The target was a DUF4222 domain-containing protein from Gammaproteobacteria; the sequence shown may be one domain of it.

Target sequence: MKTRKDVFIEGDILASRHPGEANQPFCIHRVRFSNGKYAIIRAATGRCFIPGEMIQRQGNEWFYNHVKIRLLGFEYLDEKESARQFIECF

Starting binder sequence: SALLREYVRRAVKIRQFRNGLEELKSLPGLSEAQYREALKNIVYGNNPGDENGEVEYSLAERRRVRAEAKRMSLAELLRVIAEAFRAQ

Computed backbone of the complex, before any changes:
């Protein structure tokens, strides 16, 4: 059977922000993947990404600059909903 | 409340949810309020349908889960997560 784990995709960080208060323990990012999907990802403060950076996904593992990383959250969304949640999320 | 419990029951089975918890445990110096906010964001920021294949949650259902999780105390949220792990 086919598995999700052998898919390798690259995600372009389109936008990044802290939701609500500046001392929130995470950042929210809107991401566009090479397979055409969009996502909202959440990463801990101090491990946030900036627009123009790239991350990679292979199966259920995440990478940045060839180093394995962990995310707090990840959710695929369509283009419209990812934009809406990025603005409204908290 | 039944939707949230079912959602969390499925969520604890996916790798991304567990990785989120591990990342949260690695963060030093969080206040109780910050821990609660991060934990809520692990719950509603990870769609178990993305990994579990057999169940898709509608946008409306996911918004309901978010609304419920936003209103929960830390103790309540930890209890729901703990129950979900025991049900595995």

The structures and binding outcomes described here were all computed by a structure prediction model; none was measured.

The first round combined Gln16Phe, Asp50Val and Glu51Asp. In this variant, the bond with the target was predicted to be far weaker than in the best design so far, which was still the starting design. Gln16, in the binder's second helix, had hydrogen-bonded to the target's Trp62 and to the backbone of the target's Leu71, while resting against the target's Phe74. Asp50 and Glu51 sat in a loop; the former had no steady contact and the latter only grazed the target's Arg57. The model gave no reliable placement for the new side chains. One plausible reason is that phenylalanine has no polar group with which to replace the hydrogen bonds of Gln16. The starting design was kept.

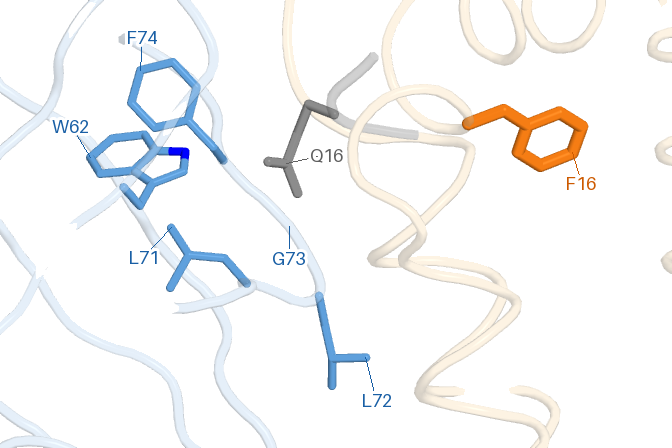
Close-up of Gln16Phe laid onto the earlier design's pose, with the old side chain in gray, the new one in orange and the target's Trp62, Leu71, Leu72, Gly73 and Phe74 in blue. Throughout, dashed lines are the polar contacts of just the one model drawn; the text goes by what most predictions agree on, which may be fewer bonds.

The second round brought in Glu22Gln, Asn46Arg and Lys70Asn. With these on board, the binder's engagement with the target was expected to be severely impaired. Asn46, in the loop after the third helix, had used its side chain to hydrogen-bond to the backbone of the target's Leu72 and Phe74, and it lay against the target's Gly73. Glu22, in the second helix, came only lightly near the target's Arg70, and Lys70, in the fourth helix, rested on the target's Phe90. The variant's own contacts could not be read with confidence. Arginine is much larger than asparagine and carries a charge, which may have suited the close quarters beside Gly73 poorly, though the three substitutions were not separated. The starting design was retained.

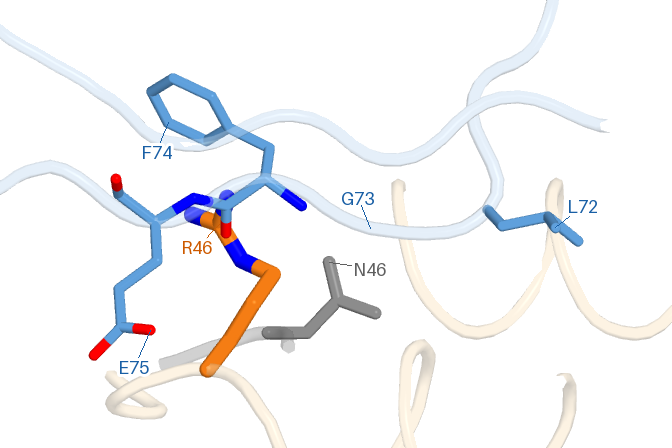
Close-up of Asn46Arg laid onto the earlier design's pose, with the target's Leu72, Gly73, Phe74 and Glu75.

The third round paired Asn46His with Glu51Gln. From what the model said, this pair likely diminished binding by a wide margin. The same Asn46 contacts with the backbone of the target's Leu72 and Phe74 were at stake, whereas Glu51 had made only slight contact with the target's Arg57. No dependable arrangement emerged for either new residue. Histidine can form hydrogen bonds, so lost polarity is not an obvious explanation; its bulkier ring may simply have fitted less well than asparagine. The starting design again remained the reference.

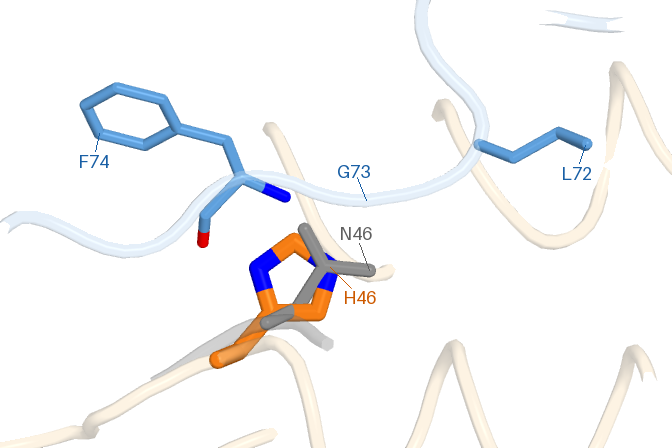
Close-up of Asn46His, with the target's Leu72, Gly73 and Phe74.

The fourth round joined Asn19Asp, in the second helix, to Lys70Arg, in the fourth. The short version for this pair: likely better binding. Residue 19 lay at the edge of the target's Asn60, Arg70 and Leu71 both before and after the change. At position 70, the binder's lysine had rested on the target's Phe90, while the new arginine had no steady partner. Elsewhere, the binder's Arg66 lost its salt bridge with the target's Glu75, and its Arg15 came near the target's Lys68, a like charge. These shifts do not account for the predicted gain. An acid near the target's Arg70 may have helped, but the pair was not tested apart. Both substitutions were carried forward, making this the best design so far.

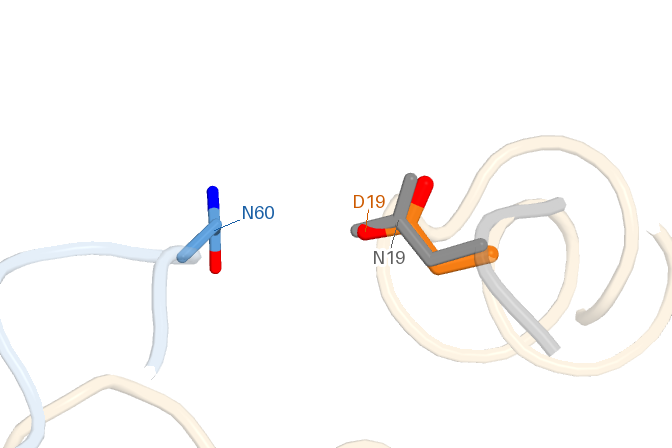
Close-up of Asn19Asp, with the target's Asn60.

The fifth round introduced Gln16Met, Ser26Glu and Glu51Gln. Swapping them in left the binder, by prediction, a weaker one than the best design so far. Met16 lay against the target's Leu71, Gly73 and Phe74 but gave up the hydrogen bonds of Gln16 to Trp62 and the Leu71 backbone. Glu26, in the second helix, gained a salt bridge with the target's Arg70. Gln51 was also busier than the glutamate it replaced: its side chain hydrogen-bonded to the backbone of the target's Val7 and Gly59, and its own backbone bonded to the target's Asn35 and Tyr76. Against these gains, the binder's Arg15 lost its salt bridge with the target's Glu61, and its Leu27 came away from Ala44. The lost polar contacts may have outweighed the new ones. None of the three changes was kept.

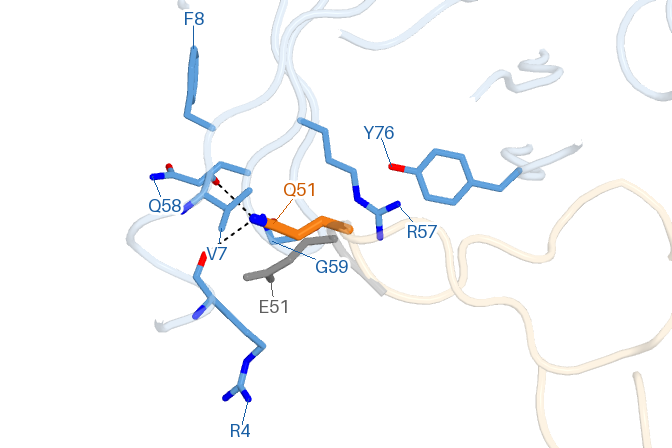
Close-up of Glu51Gln, with the target's Arg4, Val7, Phe8, Arg57, Gln58, Gly59 and Tyr76.

The sixth round made Gly20Ala, Ile42Val and Arg70Lys together. In this variant, the bond with the target was predicted to be stronger than in the best design so far. Gly20, in the second helix, had only brushed the target's Leu71 and Leu72; Ala20 settled against Leu72. In the third helix, Ile42 had rested on that same leucine, and the smaller Val42 touched it more lightly. Position 70 returned to the lysine of the starting design and had no steady target contact either way. The small, nonpolar methyl group of Ala20 plausibly suited Leu72, although the round does not isolate it. All three substitutions were carried forward.

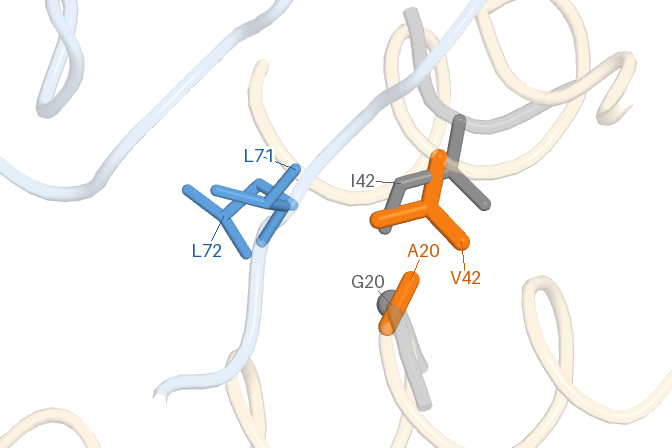
Close-up of Gly20Ala and Ile42Val, with the target's Leu71 and Leu72.

The seventh round tried Ala20Val, Glu23Leu and Gln34Met. With this set, engagement with the target was expected to be badly impaired. Ala20 had rested on the target's Leu72. Glu23, one turn further along the second helix, had formed salt bridges with the target's Arg47 and Arg70 while lying against Arg70 and Leu72. Gln34, in the third helix, had hydrogen-bonded to the backbone of the target's Asn23 and packed against Pro25. The model offered no trustworthy view of the replacements. Leucine cannot pair with two arginines as glutamate does, which is a likely contributor to the loss. The best design so far stayed as it was.

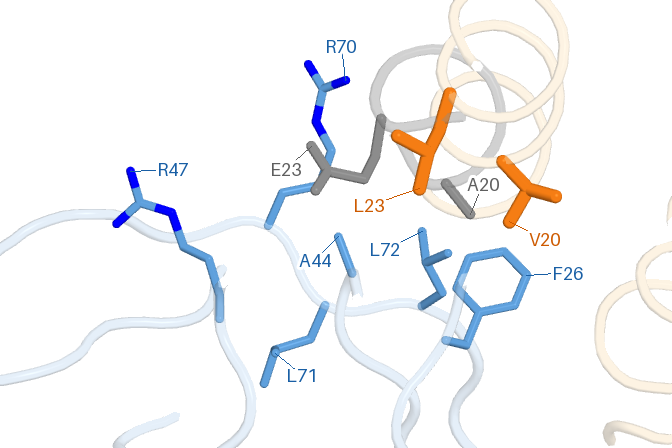
Close-up of Glu23Leu and Ala20Val, with the target's Phe26, Ala44, Arg47, Arg70, Leu71 and Leu72.

The eighth round combined Gln16Tyr, Ala38Tyr and Tyr44Glu. From what the model said, the set likely diminished binding greatly. Gln16 still held its hydrogen bonds to the target's Trp62 and the Leu71 backbone in the parent. Ala38, in the third helix, skirted the target's Pro25 and Phe26, and Tyr44, in the same helix, skirted Arg42 and Glu75. The new contacts could not be resolved. Tyrosine keeps a polar group, so size may have mattered more than polarity at position 16; the round cannot say which change did the harm. Nothing was carried forward.

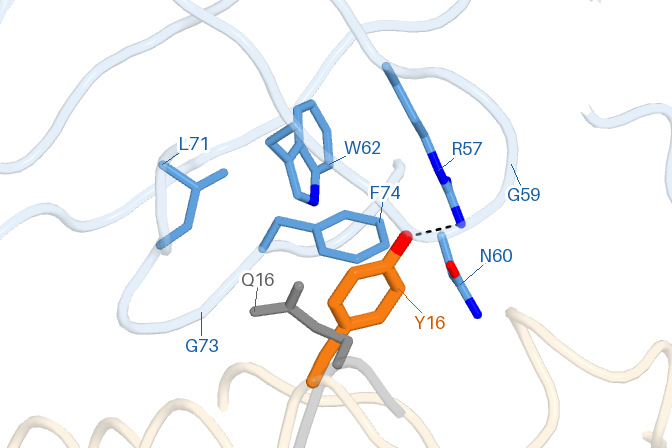
Close-up of Gln16Tyr, with the target's Arg57, Gly59, Asn60, Trp62, Leu71, Gly73 and Phe74.

The ninth round paired Glu23Arg with Glu37Ala. The short version for the two: likely much worse binding. Glu23 had bridged the target's Arg47 and Arg70, whereas Glu37, in the third helix, had made only light contact with the target's Gln24 and Phe26. The model was unsure how the variant would sit. Arginine at position 23 would set a positive charge among positive charges, a probable source of repulsion. The best design so far was unchanged.

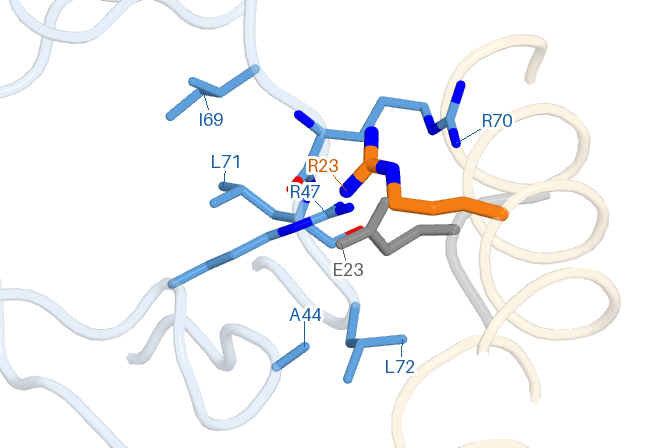
Close-up of Glu23Arg laid onto the earlier design's pose, with the target's Ala44, Arg47, Ile69, Arg70, Leu71 and Leu72.

The tenth round tested Gln16Arg, Asp50Glu and Arg66Gln. With these swapped in, the binder ended up, by prediction, far weaker than the best design so far. This time the contacts could be followed. Arg16 stayed against the target's Phe74 and hydrogen-bonded to its backbone, but lost the bonds to Trp62 and the Leu71 backbone and came near the target's Arg57. Glu50 approached the target's Glu75, a second pairing of like charges. Gln66, in the fourth helix, gained contact with the target's Phe90, where Arg66 had had no steady partner. The two unfavorable charge pairings offer a reasonable explanation for the loss. The parent was kept.

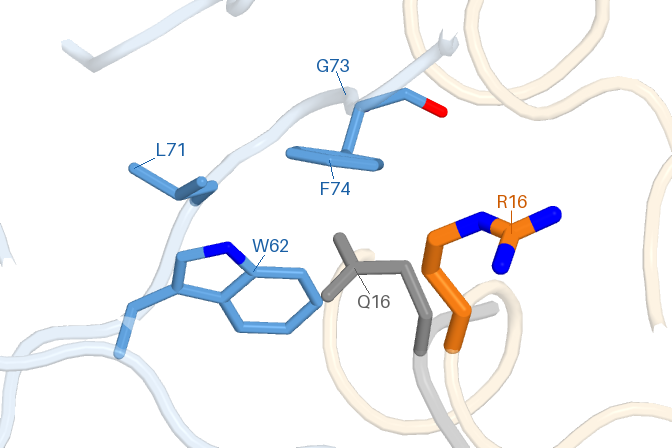
Close-up of Gln16Arg, with the target's Trp62, Leu71, Gly73 and Phe74.

The eleventh round joined Gln34Met to Arg62Ser. In this variant, the bond with the target was predicted to be far weaker than in the best design so far. Gln34 had reached the backbone of the target's Asn23 with a hydrogen bond and lain against Pro25. Arg62, in the fourth helix, had formed a salt bridge with the target's Glu75. No firm contacts could be assigned to the replacements. Serine is short and uncharged, so it could not have restored that salt bridge, and methionine could not have replaced the side-chain hydrogen bond. Neither substitution was adopted.

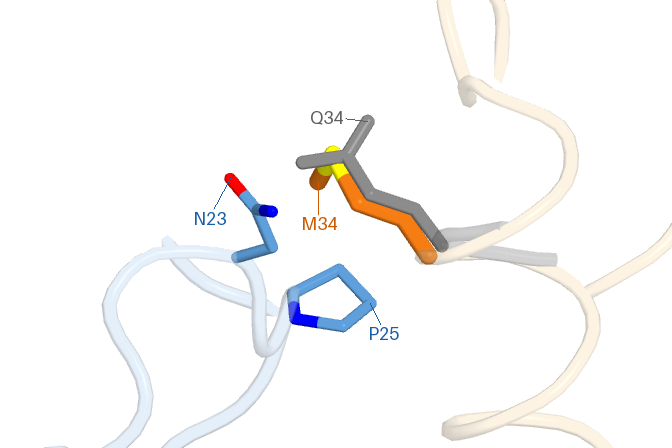
Close-up of Gln34Met laid onto the earlier design's pose, with the target's Asn23 and Pro25.

The twelfth round placed Arg15Pro, Asp19Glu and Glu23Ile along the second helix. Once the binder took them on, its engagement with the target was expected to be severely impaired. Arg15 had rested on the target's Asn60 and formed a salt bridge with Glu61; Pro15 had no steady contact. Glu19 moved against the target's Arg70, and Ile23 kept the packing of Glu23 on Arg70 and Leu72 but not its salt bridges. Gln16, Leu27 and Gln34 also lost their packing on the target's Phe74, Ala44 and Pro25, respectively. The loss of charge pairing at positions 15 and 23 probably contributed. The best design so far stood.

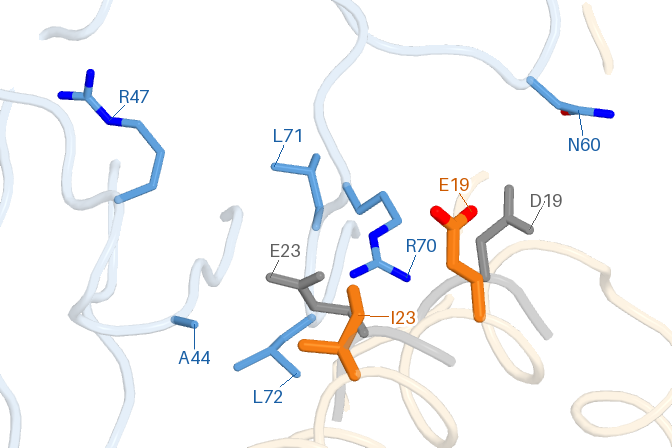
Close-up of Glu23Ile and Asp19Glu, with the target's Ala44, Arg47, Asn60, Arg70, Leu71 and Leu72.

The thirteenth round combined Ser26Trp, Glu51Gln and Arg63Leu. From what the model said, the combination likely diminished binding by a large margin. Ser26 had sat lightly beside the target's Arg47 and Arg70, and Glu51 beside Arg57, Asn60 and Tyr76. Arg63, in the fourth helix, had carried a salt bridge to the target's Glu81, despite lying near the like-charged Arg84. The outcome came without a clear picture of the new contacts. Leucine has no charge to offer Glu81, which may be part of the reason. All three substitutions were dropped.

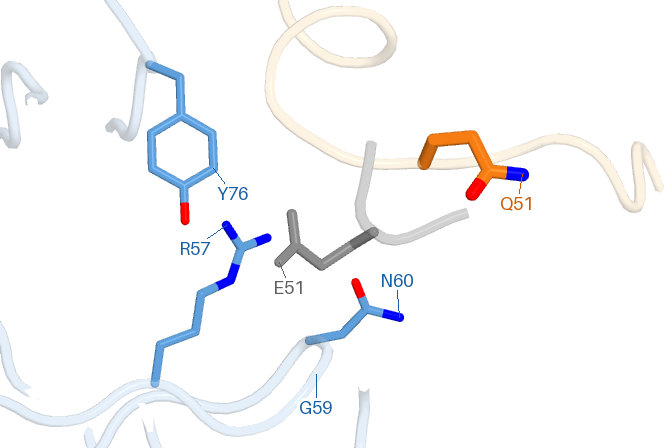
Close-up of Glu51Gln laid onto the earlier design's pose, with the target's Arg57, Gly59, Asn60 and Tyr76.

The fourteenth round brought together Glu23Lys, Glu37Leu and Asn41Phe. The short version for this trio: likely much worse binding. Beyond the salt bridges of Glu23 with the target's Arg47 and Arg70, the parent had Asn41, in the third helix, lying against the target's Phe26 and Arg42 and hydrogen-bonding to Arg42. Glu37 had grazed Gln24 and Phe26. The replacements could not be placed reliably. Lysine reversed the charge facing two arginines, and that probably counted against the variant, although the change at Asn41 could also have done so. The parent was retained.

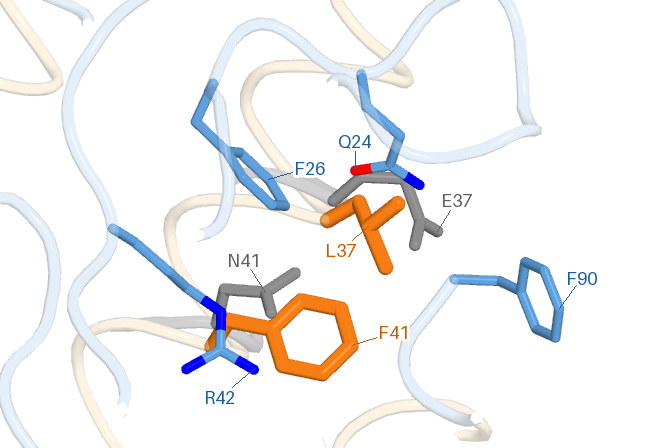
Close-up of Asn41Phe and Glu37Leu laid onto the earlier design's pose, with the target's Gln24, Phe26, Arg42 and Phe90.

The fifteenth round tried Gln16Met, Leu24Glu and Glu37Asp. Swapping them in left the binder, by prediction, far weaker than the best design so far. Gln16 had supplied its usual hydrogen bonds to the target's Trp62 and the Leu71 backbone. Leu24, also in the second helix, had lightly touched the target's Leu72, and Glu37 had stood at the margin of Gln24 and Phe26. No clear set of new contacts was available. Methionine could not restore the hydrogen bonds, and glutamate put a charge near a nonpolar leucine; either may have contributed. The best design so far was left alone.

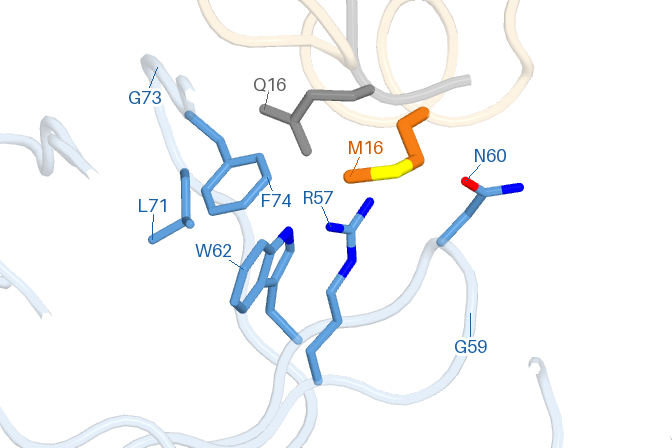
Close-up of Gln16Met laid onto the earlier design's pose, with the target's Arg57, Gly59, Asn60, Trp62, Leu71, Gly73 and Phe74.

The sixteenth round made Arg63Tyr and Arg66His, both in the fourth helix. In this variant, the bond with the target was predicted to be about as strong as in the best design so far. Tyr63 gave up the salt bridge with the target's Glu81 but formed hydrogen bonds with Glu81, Arg84 and Gln85 and lay against Arg84 and Phe90. His66 found the target's Phe90, where Arg66 had had no steady contact, and the binder's Tyr44 also moved against Phe90. The new polar and aromatic contacts may have roughly compensated for the lost charge pair. Without a predicted gain, the pair was not carried forward.

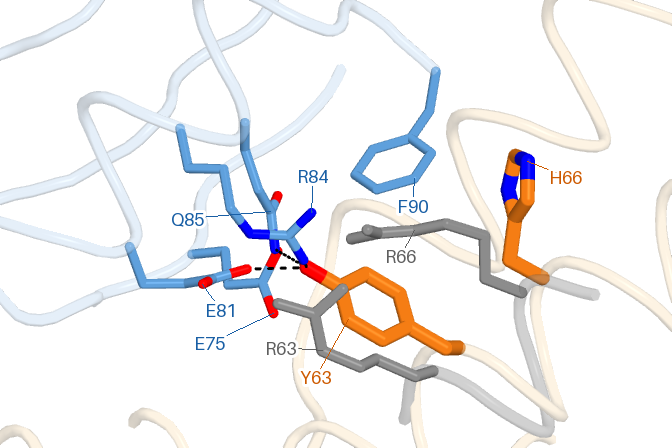
Close-up of Arg63Tyr and Arg66His, with the target's Glu75, Glu81, Arg84, Gln85 and Phe90.

The seventeenth round put Gln34Tyr, Glu37Tyr and Val42Gln into the third helix. With all three present, engagement with the target was expected to be severely impaired. Gln34 had bonded to the backbone of the target's Asn23 and rested on Pro25, Glu37 had lightly met Gln24 and Phe26, and Val42 had lain near Leu72. The model left the new side chains without a settled position. Two bulky rings and a polar group near Leu72 may have been hard to accommodate, but the round does not show which mattered. The parent remained in place.

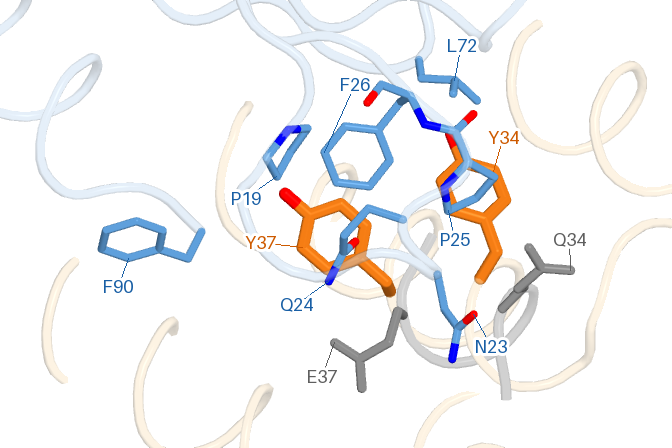
Close-up of Gln34Tyr and Glu37Tyr laid onto the earlier design's pose, with the target's Pro19, Asn23, Gln24, Pro25, Phe26, Leu72 and Phe90.

The eighteenth round paired Arg15Asn with Asn46Trp. From what the model said, the pair likely diminished binding greatly. Trp46 spread over the target's Trp62, Leu71, Leu72, Gly73 and Phe74 and kept a hydrogen bond to the Leu72 backbone, but not the one to Phe74. Meanwhile Gln16 lost its hydrogen bonds to Trp62 and the Leu71 backbone, and Asn15 made no steady contact where Arg15 had paired with Glu61. The large tryptophan may have gained surface at the expense of its polar neighbors. Both substitutions were set aside.

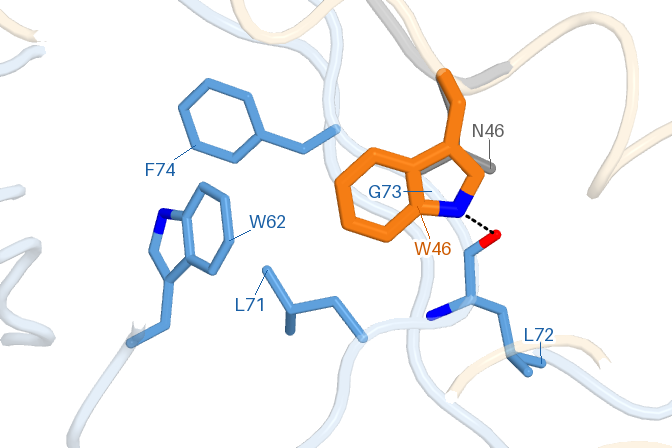
Close-up of Asn46Trp, with the target's Trp62, Leu71, Leu72, Gly73 and Phe74.

The nineteenth round made Arg10His in the first helix, Ile14Met in the loop after it and Leu78Gln in the fifth helix. The short version for these three: likely better binding. None of the positions had a steady target contact before or after. The one recorded gain lay elsewhere: Asp50 now hydrogen-bonded to the backbone of the target's Tyr76 and packed against it. That contact may have helped, but how such distant changes produced it is not evident from the contacts. All three substitutions were carried forward.

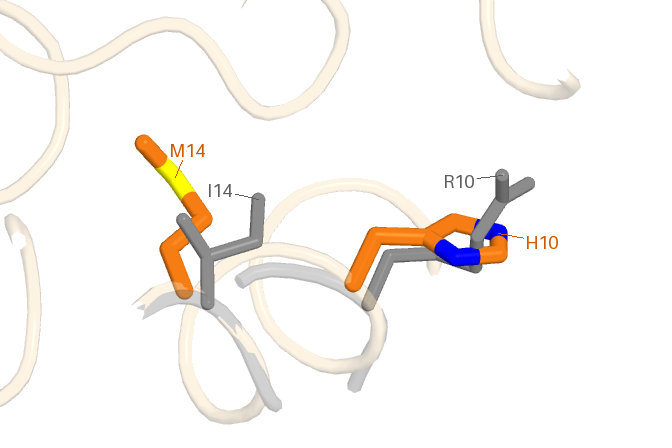
Close-up of Arg10His and Ile14Met, with no target residue close enough to be drawn.

This last variant was the overall best, and it was predicted to bind far better than the starting design. It differed from the start by Arg10His, Ile14Met, Asn19Asp, Gly20Ala, Ile42Val and Leu78Gln.

Final binder sequence: SALLREYVRHAVKMRQFRDALEELKSLPGLSEAQYREALKNVVYGNNPGDENGEVEYSLAERRRVRAEAKRMSLAELQRVIAEAFRAQ

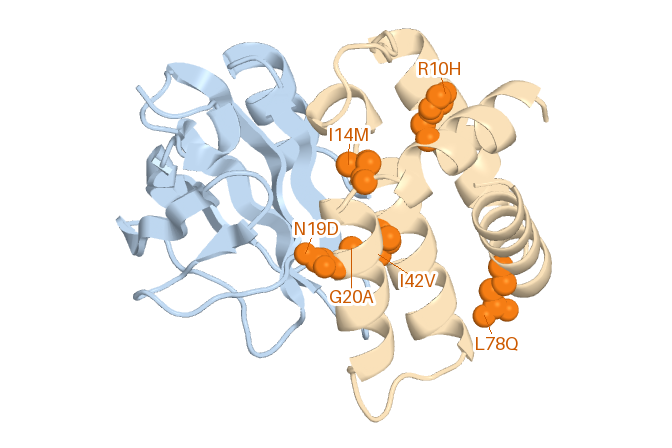
The whole final complex, with the target in pale blue, the binder in pale orange and the side chains that differ from the start as orange spheres.

Taken together, the predictions favored a binder that met the target's Leu71 to Phe74 stretch with compact, neutral, hydrogen-bonding side chains. Gln16 and Asn46 filled that role, and no replacement at either position gave a predicted gain, whether nonpolar, aromatic or charged. Every one of those replacements came with other changes, so the lesson is strong in pattern but not isolated. Beside Leu72, small nonpolar residues were favored: Ala20 and Val42 arrived together in an improved design, whereas variants containing Val20 or Gln42 fared far worse.

Charge mattered around this center. An acid was favored at position 23, near the target's Arg47 and Arg70; leucine, isoleucine, arginine and lysine there all appeared in much weaker predicted binders. In the final design, Glu23 kept its packing on Arg70 and Leu72, though the salt bridges were no longer among its steady contacts. Asp19 also faced Arg70 and came in with an improvement. Basic residues suited the target's acidic spots: Arg15 at Glu61, Arg62 at Glu75 and Arg63 at Glu81. Position 63 seemed more tolerant, since tyrosine there, alongside His66, left predicted binding about the same.

Polar side chains were also favored at Gln34, which reached the Asn23 backbone, and at Asn41, which met Arg42, though the evidence at Asn41 rests on a single combined round. What the predictions advised against was placing positive charge near Arg47, Arg57 or Arg70, placing negative charge near Glu75, and trading the central hydrogen bonds for bulk. The final gain, from positions that never touched the target, is a reminder that interface contacts alone did not explain every outcome.